The target is a PpiC domain-containing protein from bacteria, and the binder is a minibinder of 64 residues.

Target sequence: MLAGEMRARYILVETEASARKILEKMAQGADFSQLAQQLSIAPNAKQGGDLGFFGPGELMPEIEEVVVKLKVGELSPVVELPVGYIVVQRLN

Starting binder sequence: MTEPERAVVREAEGSSIDQLKDLFAFYYGELRESKDPEERRELAAFLLLIRDERGRKQLAARAQ

Predicted complex (target, then binder):
């Protein structure tokens, strides 16, 4: 892992309401990876939504701007994208 | 998954990490120029497919 690299995972769903329910479940102690596998429509759902490691400029700016503000382990609010709504968790 | 999305997956699976970086930059450039909501949705979907494959390859390589 290079200096300055981050890691994150996300769950993509079709509606804002579904994304808010994910935040509620996480507040109740749910496992992010299991929620991703069960609910995410993203291509990486089977891998728990894992984005791997990335540096500046390597993600869609809408996602990167949110991740850089998160502390390690912290969840984003609901983020709207052209493809739907995401919740992102910073891992590194 | 649409046929264009399946084509992007096949291309991404056959690409190196460096090639995936270039592919991402290309489609992100397209997204920045697009004003059509349906096109923007499709391009954003391509970017997620490409990013997912890059993450998968990177993590697999680092696990070795």
């Amino acid at each position: 892992m290079l200096a300055g690299e981050m890691r994150a995972r996300y769950i993509l769903v079709e509606t804002e309401a579904s994304a808010r329910k994910i935040l509620e479940k996480m507040a109740q102690g749910a496992d992010f990876s299991q929620l991703a596998q069960q609910l995410s429509i993203a291509p990486n759902a089977k891998q728990g939504g894992d984005l791997g490691f990335f540096g500046p400029g390597e993600l869609m700016p809408e996602i990167e701007e949110v991740v850089v503000k998160l502390k390690v382990g912290e969840l984003s609010p609901v983020v709207e994208l052209p493809v739907g709504y995401i919740v992102v968790q910073r891992l590194n | 998954m649409t046929e264009p999305e399946r084509a992007v997956v096949r291309e991404a699976e056959g690409s190196s990490i460096d090639q995936l970086k270039d592919l991402f930059a290309f489609y992100y450039g397209e997204l920045r120029e697009s004003k059509d909501p349906e096109e923007r949705r499709e391009l954003a979907a391509f970017l997620l497919l490409i990013r997912d494959e890059r993450g998968r390859k990177q993590l697999a390589a680092r696990a070795q």

Every structure and every binding outcome described here is computed; none has been measured.

The first round tests R54N in the incumbent, meaning the best design to date, here the starting design. R54 sits on the binder's third helix, where it packs against the target's loop residue E58 and forms a salt bridge with it. Following R54N, the modelled complex shows essentially unchanged binding. N54 makes no steady contact with the target, but the binder's K21, on the second helix, now packs on E58 and forms a salt bridge with it. A second positive charge within reach of E58 probably offsets the loss of the first, even though the binder's L59 and R62 also lose contacts in this model. The incumbent stays as it was.

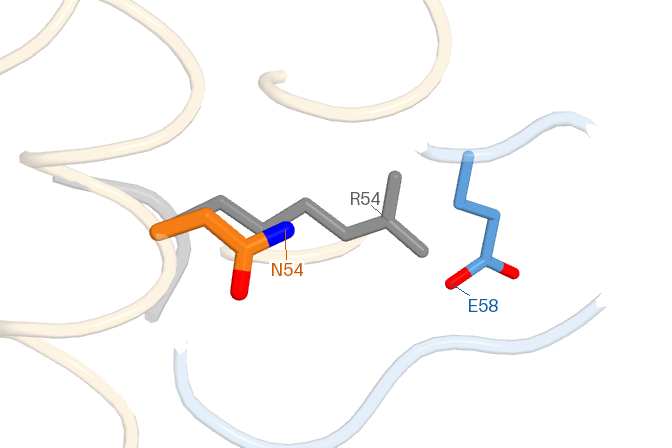
Close-up of R54N, with the old side chain in gray, the new one in orange and the target's E58 in blue. Dashes in these pictures mark polar contacts in a single prediction; only those that persist from model to model count as bonds in the text.

The next round makes two substitutions in that same incumbent, F24Y and R54L. F24, on the second helix, packs on the target's L59 and M60, while R54 has the E58 contacts just described. Relative to the incumbent, the pair probably binds worse, according to the prediction. Y24 packs on E58 and L59 and gains a hydrogen bond to the backbone of M60, but it no longer packs on M60's side chain. L54 touches nothing steadily. One plausible reading is that the added hydroxyl suits this nonpolar contact poorly, but the two changes came together and neither can be blamed alone. The incumbent is kept.

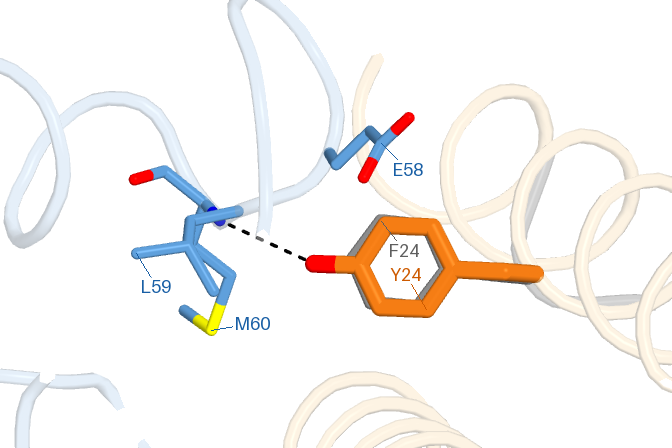
Close-up of F24Y, with the target's E58, L59 and M60.

R41M comes next. R41 lies on the third helix and packs on two loop residues of the target, P82 and V83. In the presence of R41M, predicted binding to the target appears diminished. M41 still packs on V83 but loses P82. Methionine is nonpolar and might seem a natural partner for proline and valine, yet here the longer arginine covers more of the surface, which is probably why it is preferred. R41 stays.

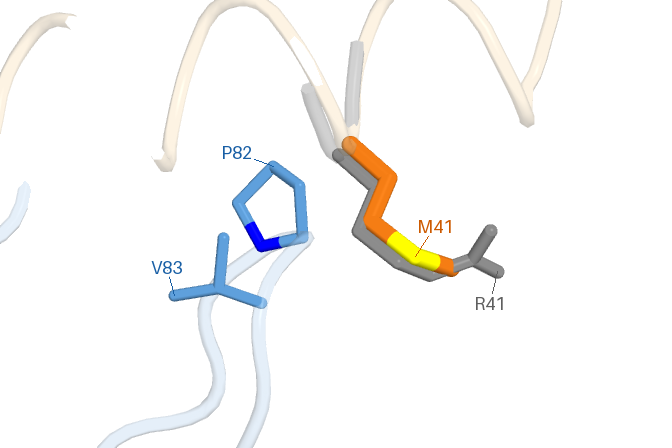
Close-up of R41M, with the target's P82 and V83.

A45S is a much smaller change. A45, also on the third helix, makes only marginal contact with the target's V83. The substitution is likely, relative to the incumbent, close to neutral for predicted binding. S45 sits just as lightly against V83 as the alanine did. Adding one hydroxyl at the margin of the interface probably gives the target little to respond to. With no gain to bank, the incumbent carries on unchanged.

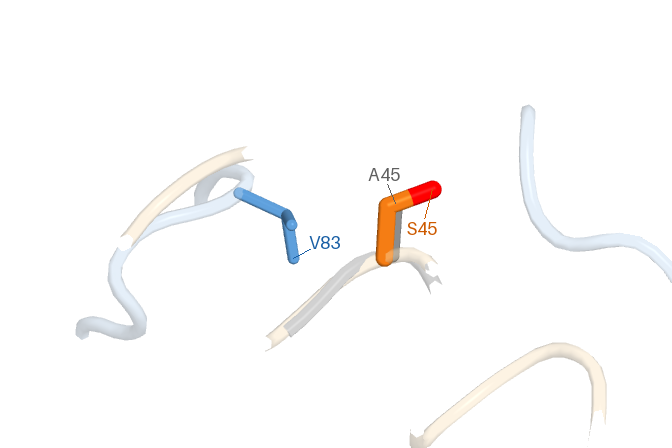
Close-up of A45S, with the target's V83.

L48E puts an acid in place of a leucine. L48, on the third helix, packs on P43, a loop residue of the target. The L48E variant should, by prediction, bind the target far less tightly than the incumbent. The model no longer settles on a trustworthy placement for the complex, so there are no new contacts to interpret. The likely reason is polarity: a charged carboxylate is a poor replacement for a greasy side chain resting on proline. The substitution is dropped.

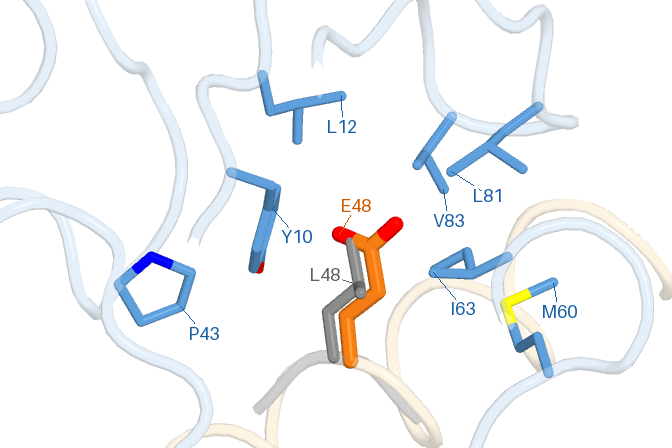
Close-up of L48E, with the target's Y10, L12, P43, M60, I63, L81 and V83.

R54M returns to the arginine that packs on the target's E58 and pairs with its charge. Following R54M, the modelled complex again shows roughly unchanged binding. Like N54, M54 has no steady contact with the target, and again the binder's K21 forms a salt bridge with E58. The binder's Q58 stops packing on the target's F53, with no visible cost to the overall prediction. A polar and a nonpolar replacement give the same result, which suggests that position 54 is forgiving as long as K21 can answer E58's negative charge. The incumbent still has R54.

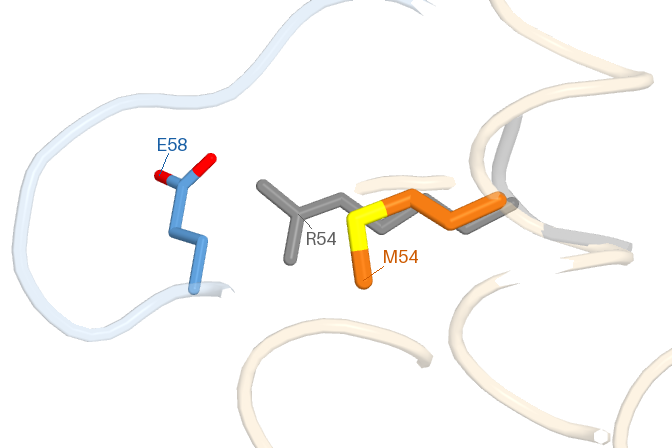
Close-up of R54M, with the target's E58.

R40W changes a residue at the edge of the interface. R40, on the third helix, only grazes the target's P82. Relative to the incumbent, R40W probably binds worse, again as a prediction. W40 grazes P82 in much the same way, and the binder's L48 even picks up packing on the target's M60. The contacts therefore do not explain the loss. R40 remains in place.

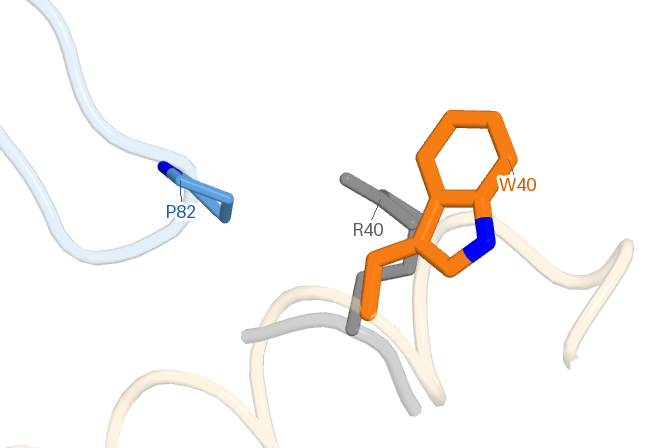
Close-up of R40W, with the target's P82.

Two substitutions go into the incumbent together in the next round, R40D and L47Q. R40 has its slight contact with P82, while L47, further along the same helix, packs on the target's M60. In the presence of both changes, predicted binding appears greatly diminished. No reliable placement emerges, so the new side chains cannot be assigned contacts. Glutamine is a polar substitute for a leucine that rests on a methionine, which may be part of the problem, but R40D also reverses a charge, and this round cannot separate the two. Neither is carried forward.

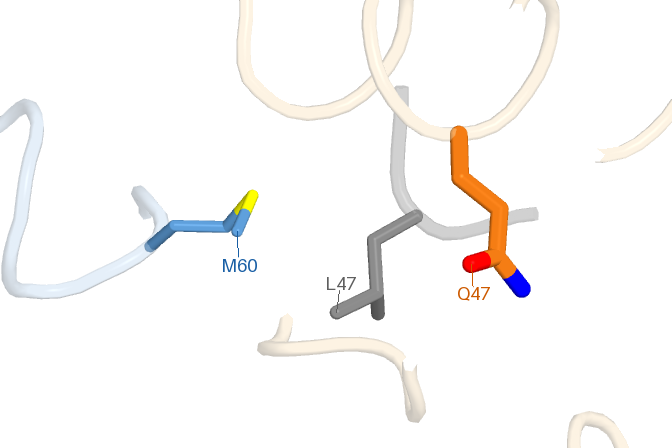
Close-up of L47Q, the variant laid onto the earlier design's pose, with the target's M60.

R62N probes the far end of the third helix. R62 forms a salt bridge with E5, a loop residue of the target, and packs on F53, which lies in a strand. R62N is likely, relative to the incumbent, detrimental to predicted binding. N62 loses the salt bridge and has only a faint contact with F53. Elsewhere, the binder's R41 loses its packing on P82 and L59 loses its packing on F53. Asparagine is both shorter than arginine and uncharged, so it probably cannot serve either target residue well. R62 is retained.

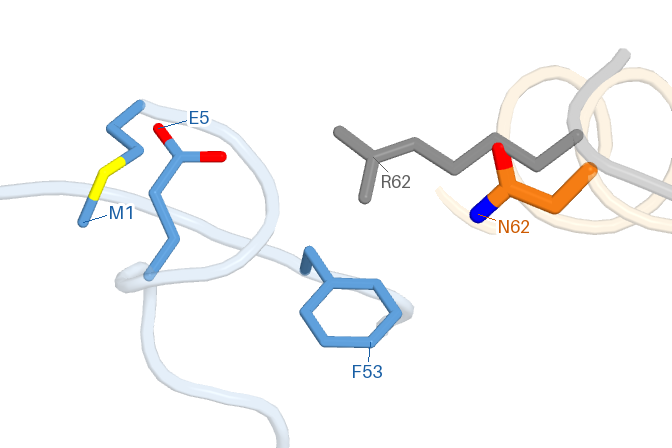
Close-up of R62N, with the target's M1, E5 and F53.

L48E is now paired with D52E. L48 packs on the target's P43; D52, one turn further along the helix, packs on P43 and N44 and makes a hydrogen bond to the backbone of N44. The double variant should, by prediction, bind the target far less tightly than the incumbent. Once more the model offers no placement firm enough to read contacts from. L48E alone has already produced a loss of this size, so it is probably enough to account for the result. What D52E does by itself remains unknown, and the incumbent keeps both original residues.

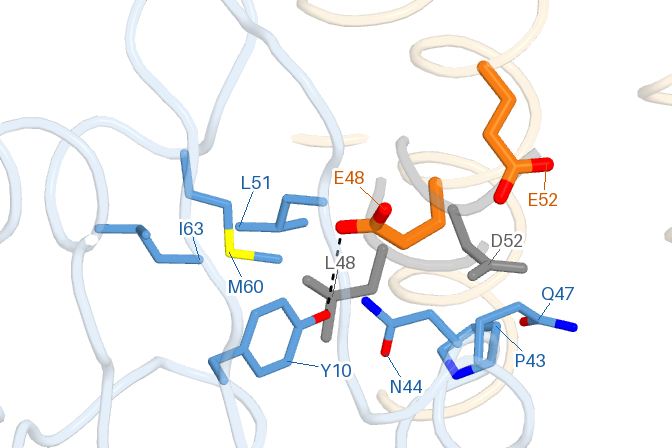
Close-up of L48E and D52E, with the target's Y10, P43, N44, Q47, L51, M60 and I63.

R62M tests a long side chain without the charge. The arginine it replaces pairs with E5 and packs on F53. Following R62M, the modelled complex shows about the same binding. M62 gives up the salt bridge with E5 but still packs on F53. A flexible, nonpolar chain against an aromatic ring probably makes up for much of the lost charge pairing. A tie does not displace the incumbent, so R62 stays.

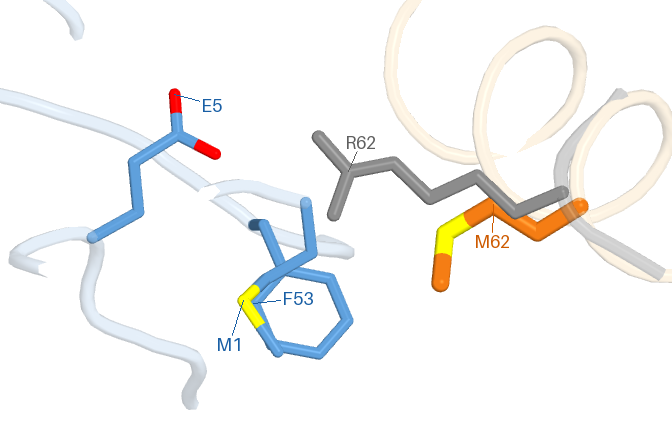
Close-up of R62M, with the target's M1, E5 and F53.

L47W enlarges the leucine that packs on the target's M60. Relative to the incumbent, L47W probably binds worse, as predicted. W47 actually gains contact, packing on both L59 and M60, and the binder's Y28 adds packing on M60 and a hydrogen bond with E62. But the binder's F24 loses its packing on L59 and M60, and R54 no longer packs on E58. The bulky ring system probably takes over surface that F24 had been using, so counting only the new residue's contacts would mislead. L47 is kept.

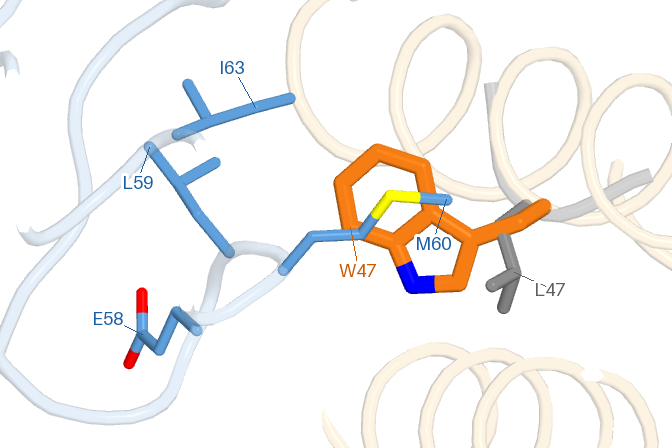
Close-up of L47W, with the target's E58, L59, M60 and I63.

R62Q is a third uncharged replacement for the arginine that pairs with E5 and packs on F53. In the presence of R62Q, predicted binding appears diminished. Q62 still packs on F53 and, like M62, lacks the salt bridge. Since methionine held its own with the same listed contacts, losing the charge cannot be the whole story. Perhaps a polar amide is simply a weaker partner for F53's ring than a nonpolar chain. The incumbent stays put.

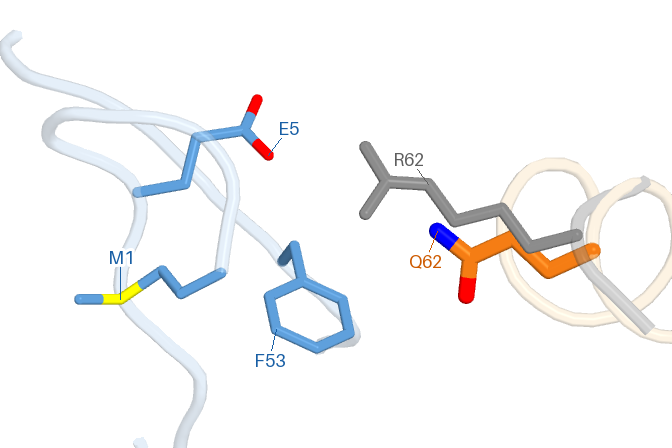
Close-up of R62Q, with the target's M1, E5 and F53.

The next round combines F26H and R51K. F26, on the second helix, has no steady contact with the target. R51, on the third, makes hydrogen bonds to the backbone of the target's L51 and F53, forms a salt bridge with E58 and packs on L59. The pair is likely, relative to the incumbent, beneficial for predicted binding. K51 keeps both backbone hydrogen bonds and the packing on L59, adds packing on F54 and gives up the salt bridge; H26 still makes no steady contact. The binder's Q58 loses its contacts with F53. Lysine keeps the positive charge, which probably helps it stand in for arginine, but the gain belongs to the pair and cannot be divided. The double variant becomes the incumbent.

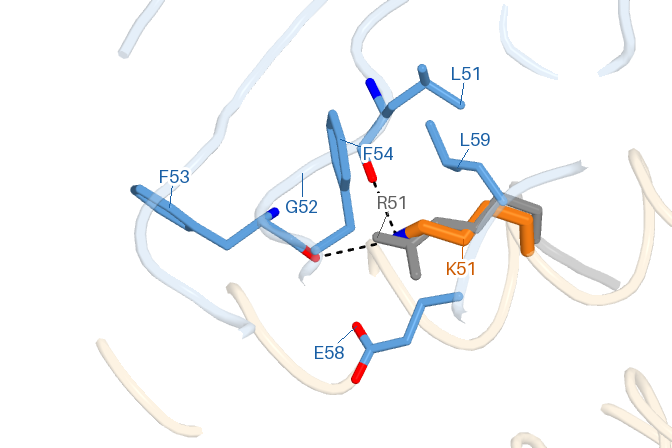
Close-up of R51K, with the target's L51, G52, F53, F54, E58 and L59.

D52T is made in this new incumbent, where D52 packs on the target's P43 and N44. The D52T variant should, by prediction, bind the target more tightly than the incumbent. T52 packs on the same two residues, so the contacts themselves do not account for the gain. Threonine is uncharged and carries a methyl group, which may suit proline better than a carboxylate does. D52T is carried forward with F26H and R51K.

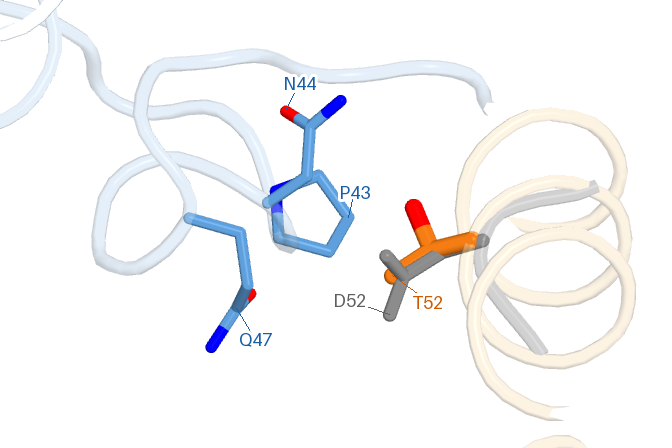
Close-up of D52T, with the target's P43, N44 and Q47.

L47F offers the leucine position a smaller aromatic than tryptophan. L47 still packs on the target's M60 in the updated incumbent. Following L47F, the modelled complex shows severely impaired binding. No dependable placement is found, so F47 has no contacts to report. An aromatic ring again seems to suit this spot less well than leucine's compact side chain, although size alone cannot explain why the larger tryptophan, tried in an earlier background, lost less. L47 remains.

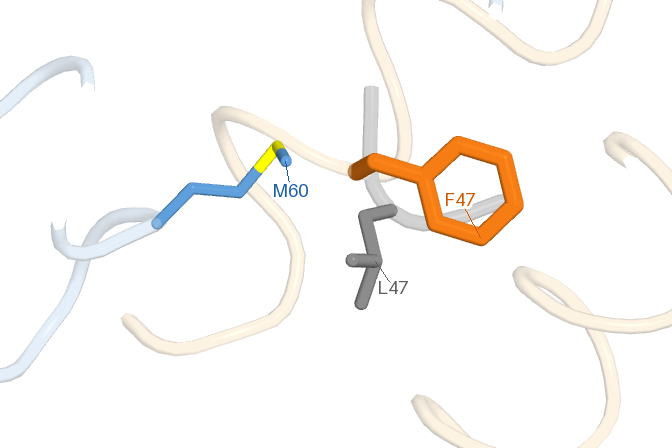
Close-up of L47F, with the target's M60.

Y28Q replaces an aromatic residue on the second helix. Y28 packs on P61, which lies in a helix of the target. Relative to the incumbent, Y28Q probably binds better, as the prediction has it. Q28 still packs on P61, and the binder's K21 now packs on E58. Bringing a positive lysine against a negative glutamate is a plausible source of the gain, though the contact at position 28 itself looks unchanged. Y28Q joins the incumbent.

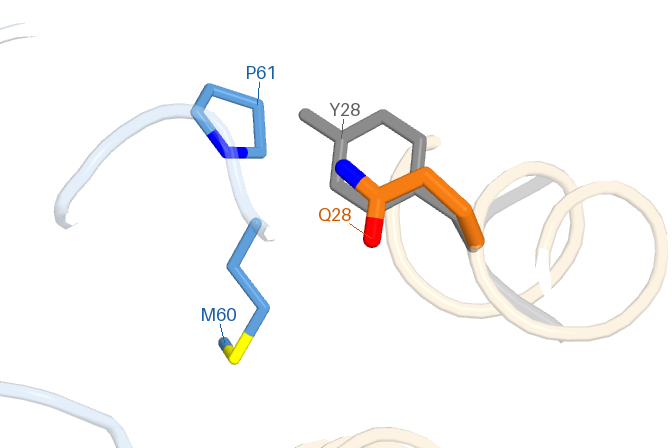
Close-up of Y28Q, with the target's M60 and P61.

Another double change follows, F24K with A44Y. In the current incumbent, F24 packs on the target's E58, L59 and M60, and A44, on the third helix, packs on P82. In the presence of both substitutions, predicted binding appears diminished. Y44 packs on M60, L81, P82 and V83 and forms a hydrogen bond with E62, and the binder's L48 gains packing on M60. K24, however, trades all of F24's packing for a hydrogen bond to the backbone of G57, and K21 no longer packs on E58. Losing a large nonpolar side chain at position 24 probably costs more than Y44 returns, but the pair leaves that unproven. Both are set aside.

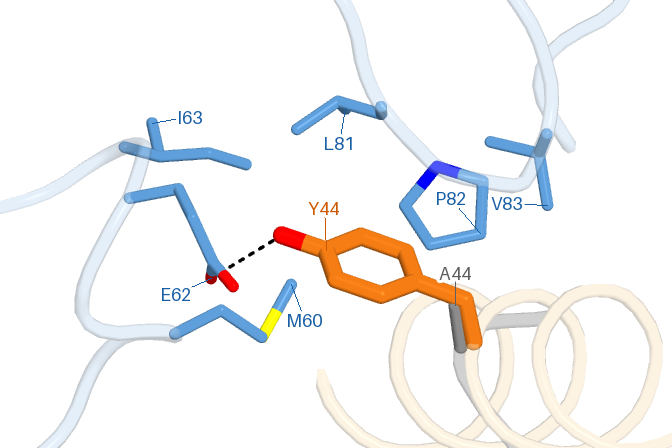
Close-up of A44Y, with the target's M60, E62, I63, L81, P82 and V83.

R62L goes back to the arginine that pairs with E5 and packs on F53, now in the updated incumbent. R62L is likely, relative to that incumbent, strongly detrimental to predicted binding. No trustworthy placement comes out, so L62's contacts are unknown. Methionine was tolerated here in the starting design, so being nonpolar is not in itself disqualifying; leucine's shorter, branched shape may be a poorer match, but the background also differs. R62 stays.

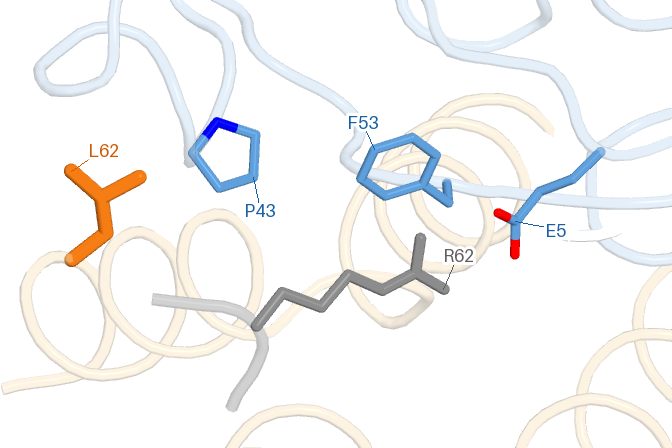
Close-up of R62L, the variant laid onto the earlier design's pose, with the target's E5, P43 and F53.

The overall best is therefore the design carrying F26H, R51K, D52T and Y28Q, which is predicted to bind far better than the starting design.

Final binder sequence: MTEPERAVVREAEGSSIDQLKDLFAHYQGELRESKDPEERRELAAFLLLIKTERGRKQLAARAQ

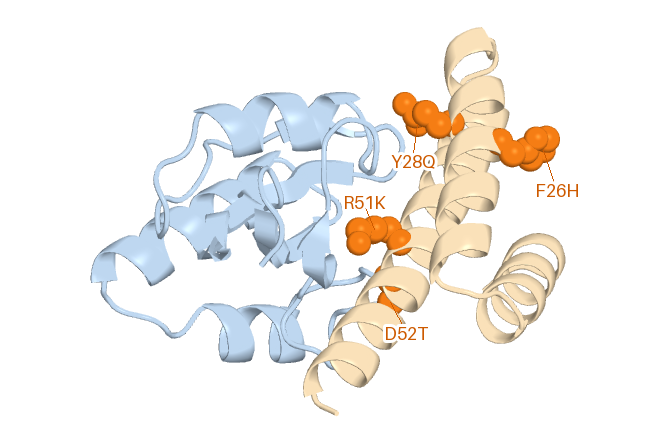
The whole final complex, with the target in pale blue, the binder in pale orange and the side chains that differ from the start as orange spheres.

What this target wants, as far as the predictions go, is a nonpolar core with positive charge around it. At the core, the predictions favor leucine at binder positions 47 and 48, resting on the target's M60 and P43. They disfavor tryptophan and phenylalanine at 47 and glutamate at 48; glutamine at 47 also fared badly, but only alongside R40D. Phenylalanine at 24 looks worth keeping against E58, L59 and M60, with the caution that both of its replacements were tested in pairs.

Around that core, the target's acids E58 and E5 favor basic partners. K21 and R54 both form salt bridges with E58 in the final model, and position 54 tolerates asparagine or methionine, at least in the starting design. At 62, arginine serves both E5 and F53; methionine roughly matches it in the starting design, while asparagine, glutamine and leucine do not. Arginine at 41 is favored over methionine for covering P82 and V83. Lysine at 51 reaches the backbone of L51 and F53, though its benefit was seen only together with F26H.

Among the smaller adjustments, threonine at 52 beside P43 and N44 and glutamine at 28 against P61 are each favored in single changes. Position 45 accepts serine without much effect, and position 40 is best left as arginine, even though its contacts do not show why. The general caution is to avoid putting acid into the nonpolar core, and to avoid adding bulk there merely to collect contacts, since a larger side chain can cost its neighbors theirs.